# One Interface, One Swap at a Time: A Minibinder on an Archaeal Protein

The target is a nucleic acid-binding protein from Archaea, and the chain shown may be only one domain of it. The binder is a minibinder of 65 residues. Everything here, structures and binding outcomes alike, is computed; nothing has been measured.

Target sequence: MVVLDTSIVIDRVKRKDEIKENITGITFVEYPAIIRYKKFHGNVLFPTFEDFLLAHKIQERLLKIGKPKAFADLLIASICISNNEELITKDKDFLDIARVSNLRVKVIDV

Starting binder: QSLIFSREQALAVVEAMQREGRFDPSYGEEIEAAESPEEQAILKAAFTLEFAERFKEYLKEKSNQ

Modelled complex:
Amino acid sequence: MVVLDTSIVIDRVKRKDEIKENITGITFVEYPAIIRYKKFHGNVLFPTFEDFLLAHKIQERLLKIGKPKAFADLLIASICISNNEELITKDKDFLDIARVSNLRVKVIDV
Amino acid sequence: QSLIFSREQALAVVEAMQREGRFDPSYGEEIEAAESPEEQAILKAAFTLEFAERFKEYLKEKSNQ
């Protein structure tokens, strides 16, 4: 199963495409209209306490290489890791996160 | 342990929060008004945590019916 980040979700909604993939709670906050989109058939994956702890650990690793990331992105990554889901995104920042974690990510160009 | 909700469950929670007067629609404006991208990310995480807690409460209430 895969998770779509917010920008990909917005593109799908604009095209009126079905969304069978999952999203995170971060997308729910960034794009609240998604829960009223009747072609969204996936689930919303919210963070647990363990996801916050993993996000903290990932940031410690990133700081050691001088590449800290926004906490929301660390939470997205942690949710995907804990649920064993691949992240599909346009944001190359997740490549740095994947280098120091178990995140499976596919970055697509626009 | 993941917190997983369908679209219908998420919608039901939002509507319940709105009926209780506990849904603040200005949270999106607070995020956009933040002074920095770092502050925006913190606000996104904070609101996501708040909604996660409310979703847990909603499901607990449903299971007691």

Where does the binder sit? It covers a largely greasy patch of the target: Phe28, Val29 and Ile35 on helical segments, and Phe46 on a strand. Charge is mixed in, with Glu30 and Arg36 nearby. Pro47 and Phe40 lie in loops, and Phe71 sits on another helix.

In the starting model, a short binder strand (Leu3 to Phe5) pairs with the target's strand around Val44 and Phe46. Binder helix 1 runs past Ile35 and Arg36, while helix 3 covers Phe28, Val29, Phe46 and Phe71. This is the first working design, and each step below changes whichever working design is current.

## Step 1

Q: Thr48, on binder helix 3, lies against the target's Gly25, Ile26, Phe46 and Pro47. Which direction does predicted binding move with Thr48→Leu?

A: Downward, by a plain margin, so the working design keeps Thr48. Leu48 still meets Gly25, Phe46 and Pro47, but exchanges Ile26 for Val29. Perhaps this spot prefers a smaller side chain with some polarity to a bulkier, purely greasy one.

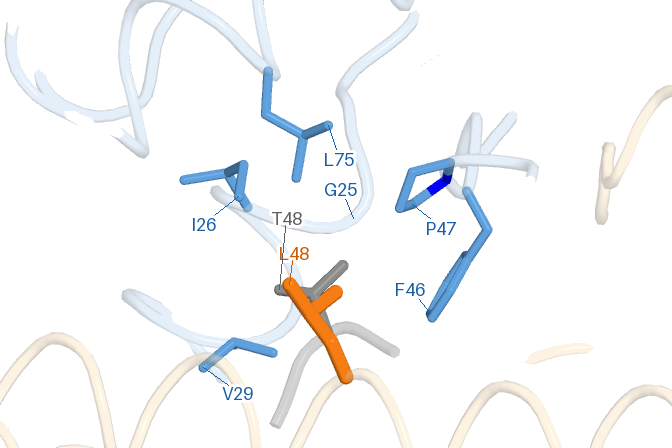
Close-up of Thr48→Leu, with the old side chain gray, the new one orange, and the target's Gly25, Ile26, Val29, Phe46, Pro47 and Leu75 blue. Only one of the repeated predictions is pictured each time, with dashes for its possible hydrogen bonds; the description keeps to bonds found in a majority of the models.

## Step 2

Q: Ala52, one turn along helix 3, rests its small side chain on the target's Phe46. Briefly: Ala52→Trp and predicted binding?

A: Impairs it, and by a lot. The working design stands. The model cannot place Trp52 with any confidence, so there are no new contacts to read. A likely reason is size: the largest side chain replaces one of the smallest at a close-packed spot.

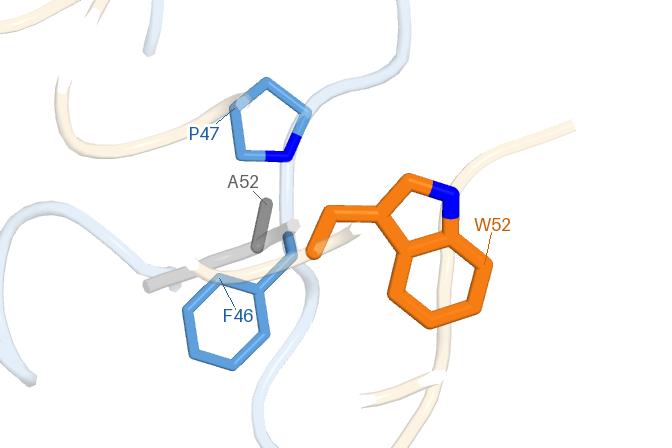
Close-up of Ala52→Trp beside the target's Phe46 and Pro47.

## Step 3

Q: Two swaps arrive together on helix 3. Phe55 lies against the target's Phe28 and Phe46; Ser63, near the binder's end, has no lasting contact with the target. Is Phe55→Leu with Ser63→Ala an upgrade?

A: No, a downgrade in the prediction, and a clear one; neither swap is kept. Leu55 holds on to Phe46 but loses Phe28, and Ala63 still touches nothing in particular. Thr48 gains a side-chain hydrogen bond to the backbone of Gly25, evidently not enough to compensate. The smaller, non-aromatic Leu55 may cover the two phenylalanines less well, though the pair was never separated.

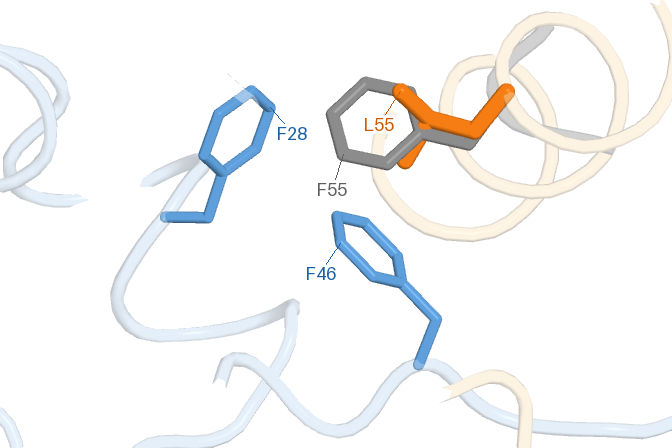
Close-up of Phe55→Leu with the target's Phe28 and Phe46.

## Step 4

Q: Ile4, on the binder's strand, sits against the target's Asn43 and Leu45. Thr48 is back too, with its contacts to Gly25, Ile26, Phe46 and Pro47. I'm tempted to drop Ile4→Asn with Thr48→Trp from the panel. Would that mean missing a better predicted binder?

A: No, drop it; predicted binding declines steeply, and the working design is unchanged. Neither Asn4 nor Trp48 gets a trustworthy position, so the contacts cannot divide the blame. Bulk at position 48 is one plausible culprit, in keeping with the leucine result there.

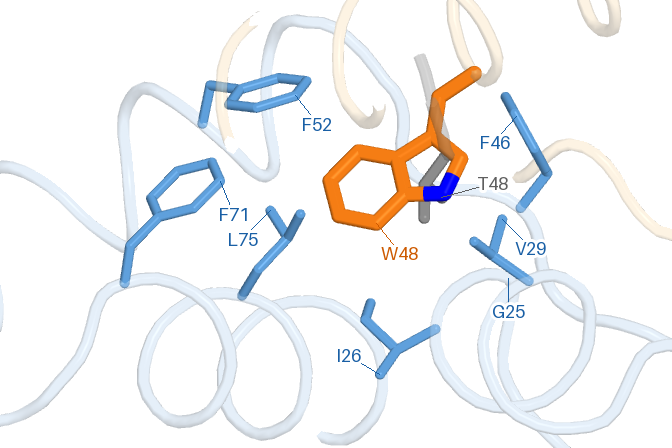
Close-up of Thr48→Trp with the target's Gly25, Ile26, Val29, Phe46, Phe52, Phe71 and Leu75.

## Step 5

Q: Ile4 returns, with its contacts to the target's Asn43 and Leu45. Its partner this time is Gln18 on helix 1, which only grazes the target's Arg36. If you tried Ile4→Ala with Gln18→Arg in the binder, what outcome for predicted binding would you anticipate?

A: Essentially no change, and the swaps are not carried forward. Ala4 keeps Asn43 but gives up Leu45, Arg18 brings a second positive charge near Arg36, and Ser2 loses its hydrogen bond to Asn83. That looks like a poorer list of contacts, and the model does not show why it costs so little. Perhaps this edge of the interface carries little weight.

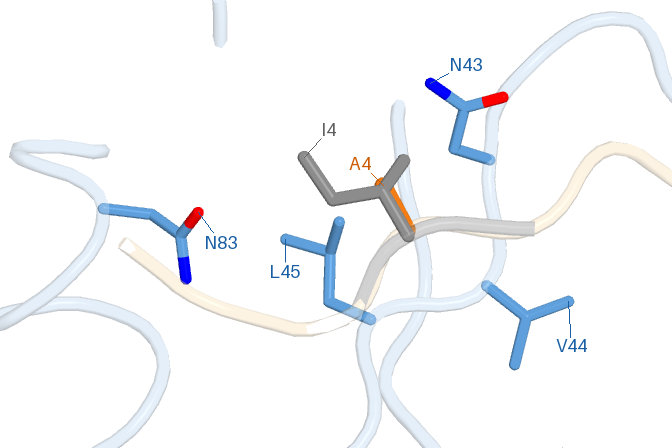
Close-up of Ile4→Ala with the target's Asn43, Val44, Leu45 and Asn83.

## Step 6

Q: Leu3, on the strand, pairs backbone to backbone with the target's Phe46 and also lays its side chain on it. Leu11, on helix 1, covers Ile35 and Arg36. Which direction does predicted binding move with Leu3→Arg plus Leu11→Gly?

A: Downward, plainly, and the working design keeps both leucines. Arg3 preserves the backbone pairing and its side chain hydrogen-bonds to the backbone of Pro47, but it no longer covers Phe46. Gly11 scarcely reaches Ile35. Arg7 gains a bond to the backbone of Tyr37, while Glu15 loses its salt bridge with Arg36. Lost greasy cover is the likely theme, though the two swaps cannot be told apart.

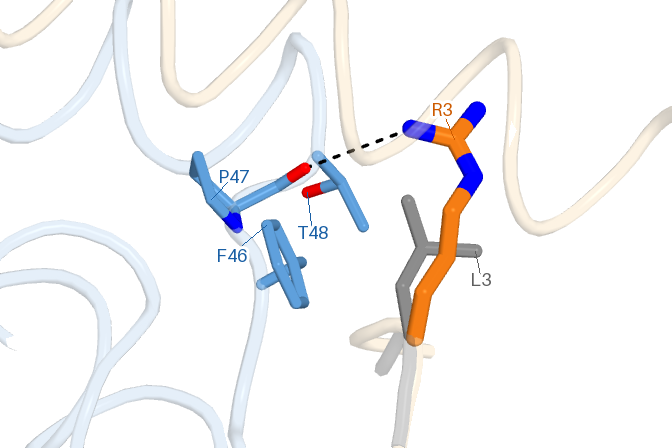
Close-up of Leu3→Arg with the target's Phe46, Pro47 and Thr48.

## Step 7

Q: Ala41, at the start of the helix 3 contacts, lightly brushes the target's Ala70, Phe71 and Ala72. Briefly: Ala41→Leu and predicted binding?

A: Impairs it, severely; Ala41 stays. The model has no reliable placement for Leu41, so contacts offer no direct explanation. The added bulk may simply not fit so near the target.

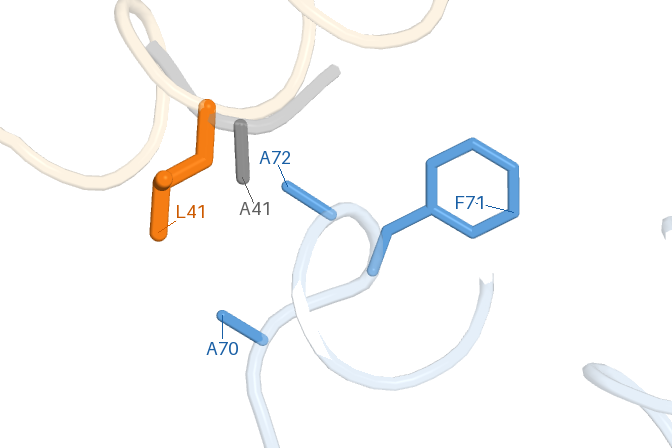
Close-up of Ala41→Leu with the target's Ala70, Phe71 and Ala72.

## Step 8

Q: Ala10, on helix 1, makes only slight contact with the target's Ile35. Gly28, on the short helix 2, has no stable target contact. Is Ala10→Thr with Gly28→Leu an upgrade?

A: Yes, a predicted upgrade, and both swaps enter the working design. Thr10 now rests on Phe28 and Ile35, Leu28 reaches Pro32, and Tyr27 gains a side-chain hydrogen bond to the backbone of Val29. There is a price: Thr48 and Phe51 let go of Phe46. More side chain at two underused positions probably helps, but this step cannot say which swap matters more.

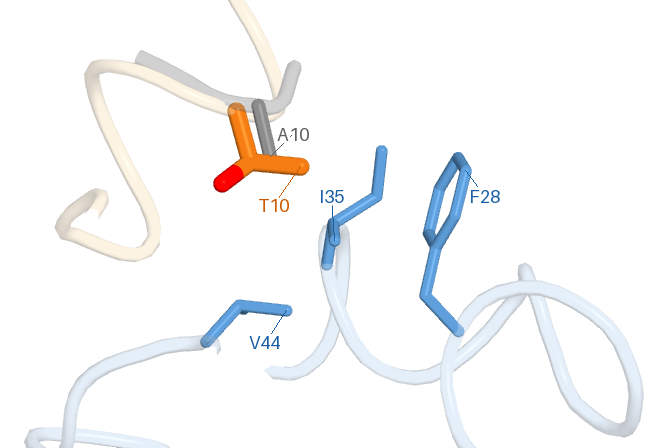
Close-up of Ala10→Thr with the target's Phe28, Ile35 and Val44.

## Step 9

Q: In the new working design, Ala41 rests against the target's Ala70. I'm tempted to drop Ala41→Ser from the panel. Would that mean missing a better predicted binder?

A: Yes, keep it; it is predicted to bind better, and Ser41 joins the working design. Its side chain hydrogen-bonds to the backbone of Phe71 and Ala72. A small polar group likely suits this place, adding bonds with very little bulk.

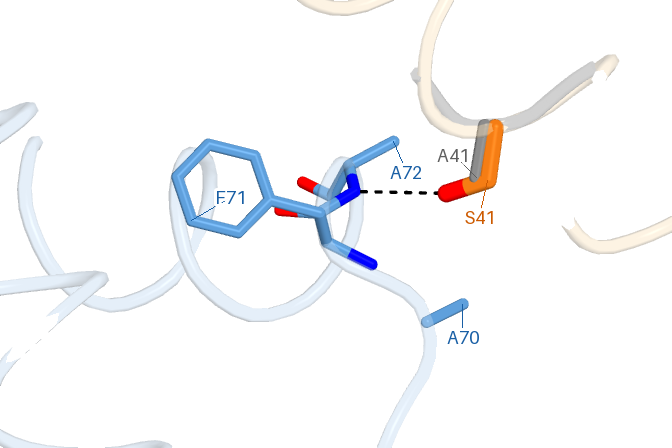
Close-up of Ala41→Ser with the target's Ala70, Phe71 and Ala72.

## Step 10

Q: Phe5, on the binder's strand, pairs backbone to backbone with the target's Val44. If you tried Phe5→His in the binder, what outcome for predicted binding would you anticipate?

A: Essentially no change, so Phe5 remains. His5 keeps the pairing with Val44 and lies against Phe46. Since the backbone makes that pairing and histidine is also aromatic, the two residues may be close to interchangeable here.

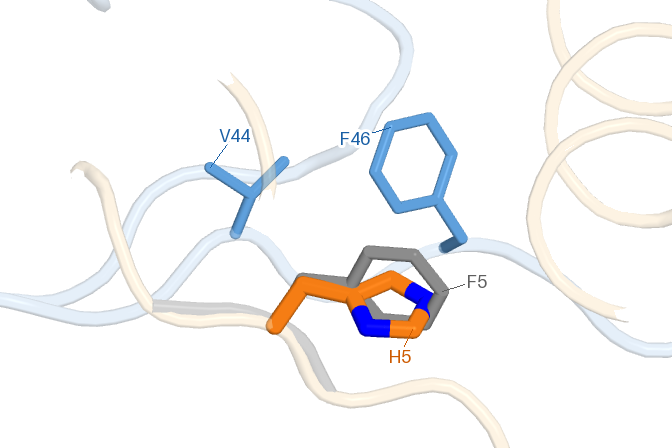
Close-up of Phe5→His with the target's Val44 and Phe46.

## Step 11

Q: Arg7, on helix 1, hydrogen-bonds through its side chain to the backbone of the target's Ile35 and lies along Ile35 and Phe40. Lys44, on helix 3, forms a salt bridge with Glu30 and also touches Val29. Which direction does predicted binding move with Arg7→Trp plus Lys44→Ile?

A: Downward, and far; both charged residues stay. Trp7 finds plenty of greasy company in Ile34, Ile35, Phe40 and Val44, and Ile44 touches Ile26 and Glu30. But the bond to Ile35 and the salt bridge to Glu30 are gone, as is Glu15's salt bridge with Arg36. The lost polar partnerships probably outweigh the added greasy contact, with the share of each swap unknown.

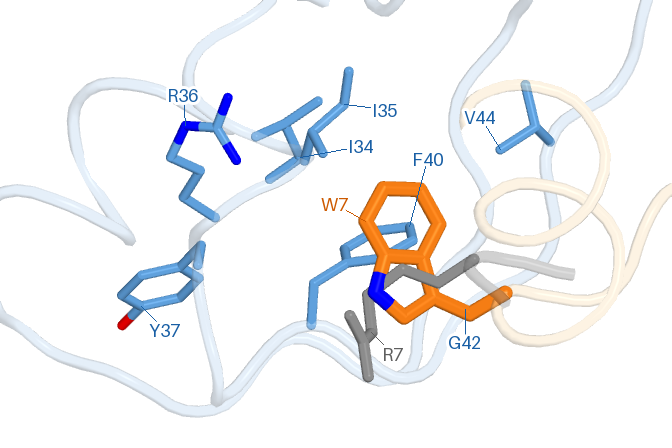
Close-up of Arg7→Trp with the target's Ile34, Ile35, Arg36, Tyr37, Phe40, Gly42 and Val44.

## Step 12

Q: Now take Arg7 alone, with the same bond to the backbone of the target's Ile35 and the same contact with Ile35 and Phe40. Briefly: Arg7→Val and predicted binding?

A: Impairs it, clearly, and Arg7 is retained. Val7 still touches Ile35 and Phe40, yet cannot make the side-chain hydrogen bond. With nothing else changed, that missing bond is a reasonable suspect.

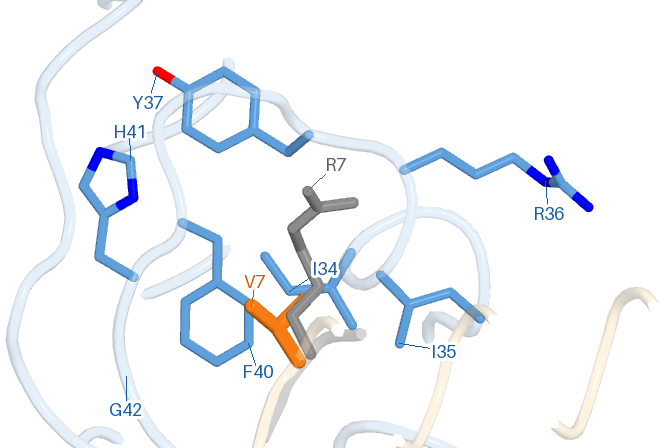
Close-up of Arg7→Val with the target's Ile34, Ile35, Arg36, Tyr37, Phe40, His41 and Gly42.

## Step 13

Q: Leu28, on helix 2, sits against the target's Pro32. Is Leu28→Trp an upgrade?

A: No, a predicted downgrade of plain size, and Leu28 stays. Trp28 leaves Pro32 and lies against Glu30 instead. A large, mostly greasy ring beside a charged residue is probably a poor trade.

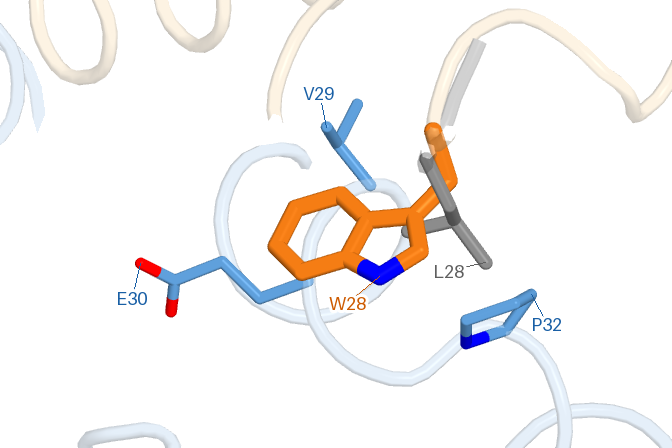
Close-up of Leu28→Trp with the target's Val29, Glu30 and Pro32.

## Step 14

Q: Lys44 holds its salt bridge with the target's Glu30 and touches Val29. Phe51, further along helix 3, covers Phe28 and Val29. I'm tempted to drop Lys44→Asp with Phe51→His from the panel. Would that mean missing a better predicted binder?

A: No, drop it; predicted binding falls heavily, and the working design is untouched. Asp44 puts a negative charge beside the negative Glu30, and His51 keeps Phe28 but loses Val29. Charge repulsion is the obvious suspect, though the histidine may share the blame.

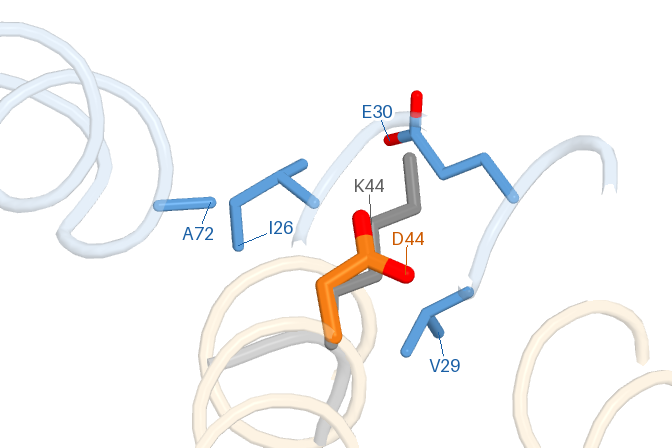
Close-up of Lys44→Asp with the target's Ile26, Val29, Glu30 and Ala72.

## Step 15

Q: Tyr27, on helix 2, lies against the target's Val29 and hydrogen-bonds through its side chain to that residue's backbone. If you tried Tyr27→Phe in the binder, what outcome for predicted binding would you anticipate?

A: Essentially no change, and Tyr27 stays. Phe27 loses the hydrogen bond but still covers Val29. The ring's greasy contact may matter more than the hydroxyl.

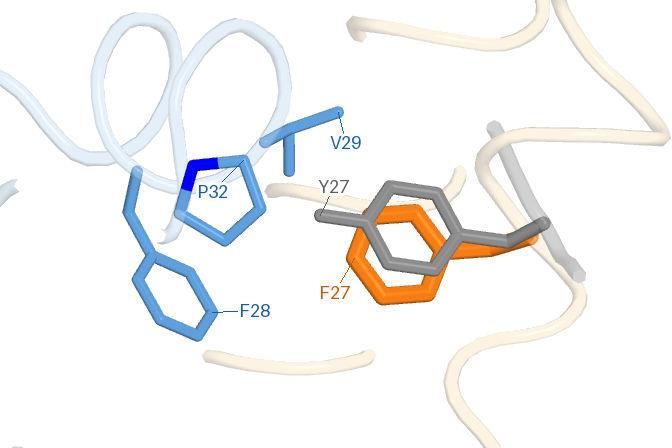
Close-up of Tyr27→Phe with the target's Phe28, Val29 and Pro32.

## Step 16

Q: Return to Leu28 and its contact with the target's Pro32. Which direction does predicted binding move with Leu28→Ser?

A: Nowhere; it stays flat, and Leu28 is kept. Ser28 makes no dependable target contact, and Tyr27's bond to Val29 disappears as well. The contact with Pro32 therefore seems to contribute little.

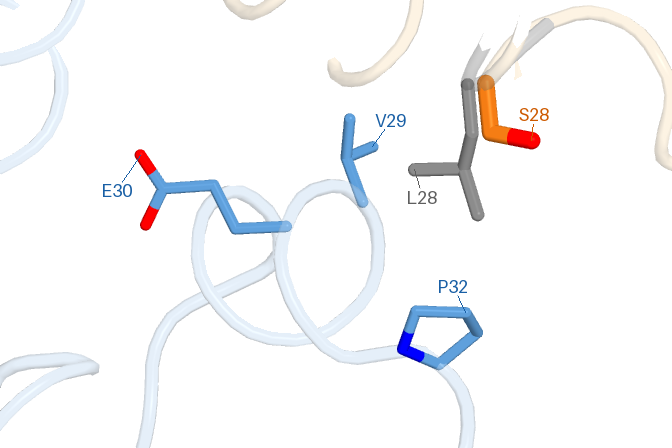
Close-up of Leu28→Ser with the target's Val29, Glu30 and Pro32.

## Step 17

Q: Ala52, on helix 3, still rests against the target's Phe46. Briefly: Ala52→Gly and predicted binding?

A: Improves it, and Gly52 enters the working design. Gly52 hardly meets Phe46 itself, but Thr48 regains its contact there. Relief of crowding near Phe46 is a fair inference, and it agrees with the poor showing of tryptophan at this position.

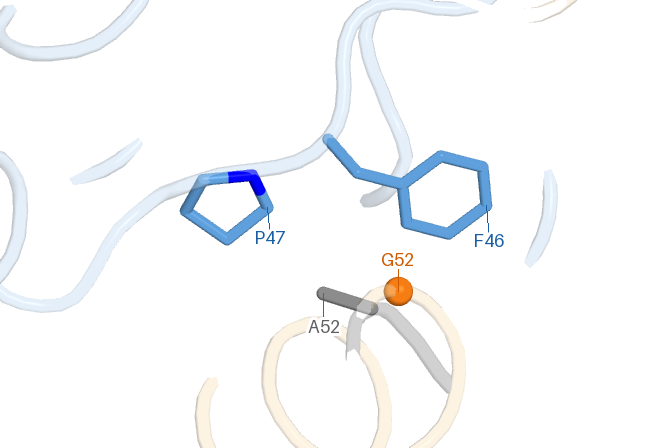
Close-up of Ala52→Gly with the target's Phe46 and Pro47.

## Step 18

Q: Arg7 now hydrogen-bonds to the backbone of both Ile35 and Phe40 on the target, while Phe55 covers Phe28 and Phe46. Is Arg7→Lys with Phe55→Tyr an upgrade?

A: No, a severe downgrade by prediction, and neither swap is kept. Lys7 still touches Ile35 and Phe40, bonds to the backbone of Tyr37 and Phe40, and gains a backbone pairing with Gly42. Tyr55 touches the same two phenylalanines as before. These contacts do not account for so large a drop. One clue is that Lys7, like Trp7 and Val7, lacks the bond to Ile35's backbone.

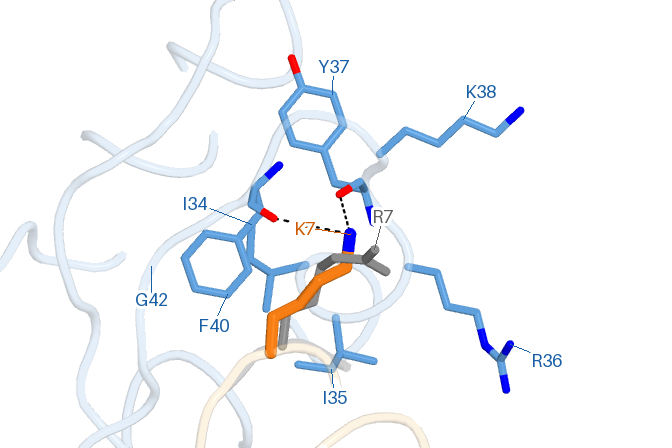
Close-up of Arg7→Lys with the target's Ile34, Ile35, Arg36, Tyr37, Lys38, Phe40 and Gly42.

## The design that remains

The best design overall is the working design from step 17. It differs from the start by Ala10→Thr, Gly28→Leu, Ala41→Ser and Ala52→Gly, and is predicted to bind far better than the start.

Final binder: QSLIFSREQTLAVVEAMQREGRFDPSYLEEIEAAESPEEQSILKAAFTLEFGERFKEYLKEKSNQ

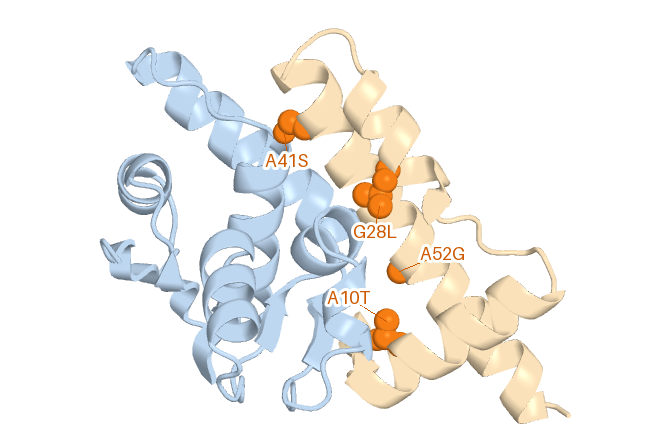
The whole final complex, with the target pale blue, the binder pale orange, and the side chains that differ from the start as orange spheres.

## What this target wants from a binder

What do the predictions favor? First, a charged residue that matches its partner. Arginine at position 7 outranks every replacement tried, and valine, the only one tested alone, shows that greasy contact with Ile35 and Phe40 is not enough. Lysine at 44 pairs with the target's Glu30. Both replacements there fared badly, but each came with a second swap, so its importance is likely rather than proven.

Second, small side chains where helix 3 runs close to the target. Position 41 favors serine, which can bond to the backbone of Phe71 and Ala72, and leucine there is to be avoided. Position 52 favors glycine over alanine, and tryptophan is strongly disfavored. Position 48 favors threonine over leucine, and probably over tryptophan too.

Third, greasy cover over the target's Phe28 and Phe46. Phenylalanine at 55 looks best, although both alternatives were tested in pairs. Leucines at 3 and 11 probably help in the same way, with the same doubt. Threonine at 10 came in with leucine at 28, and since serine at 28 later cost nothing, threonine may be the more useful of the two. Tryptophan at 28 is best avoided.

Finally, some positions are forgiving. Histidine at 5 and phenylalanine at 27 are predicted to do about as well as the originals, and alanine at 4 was tolerated alongside a change at 18. These are the places to look for freedom when other needs press on the design.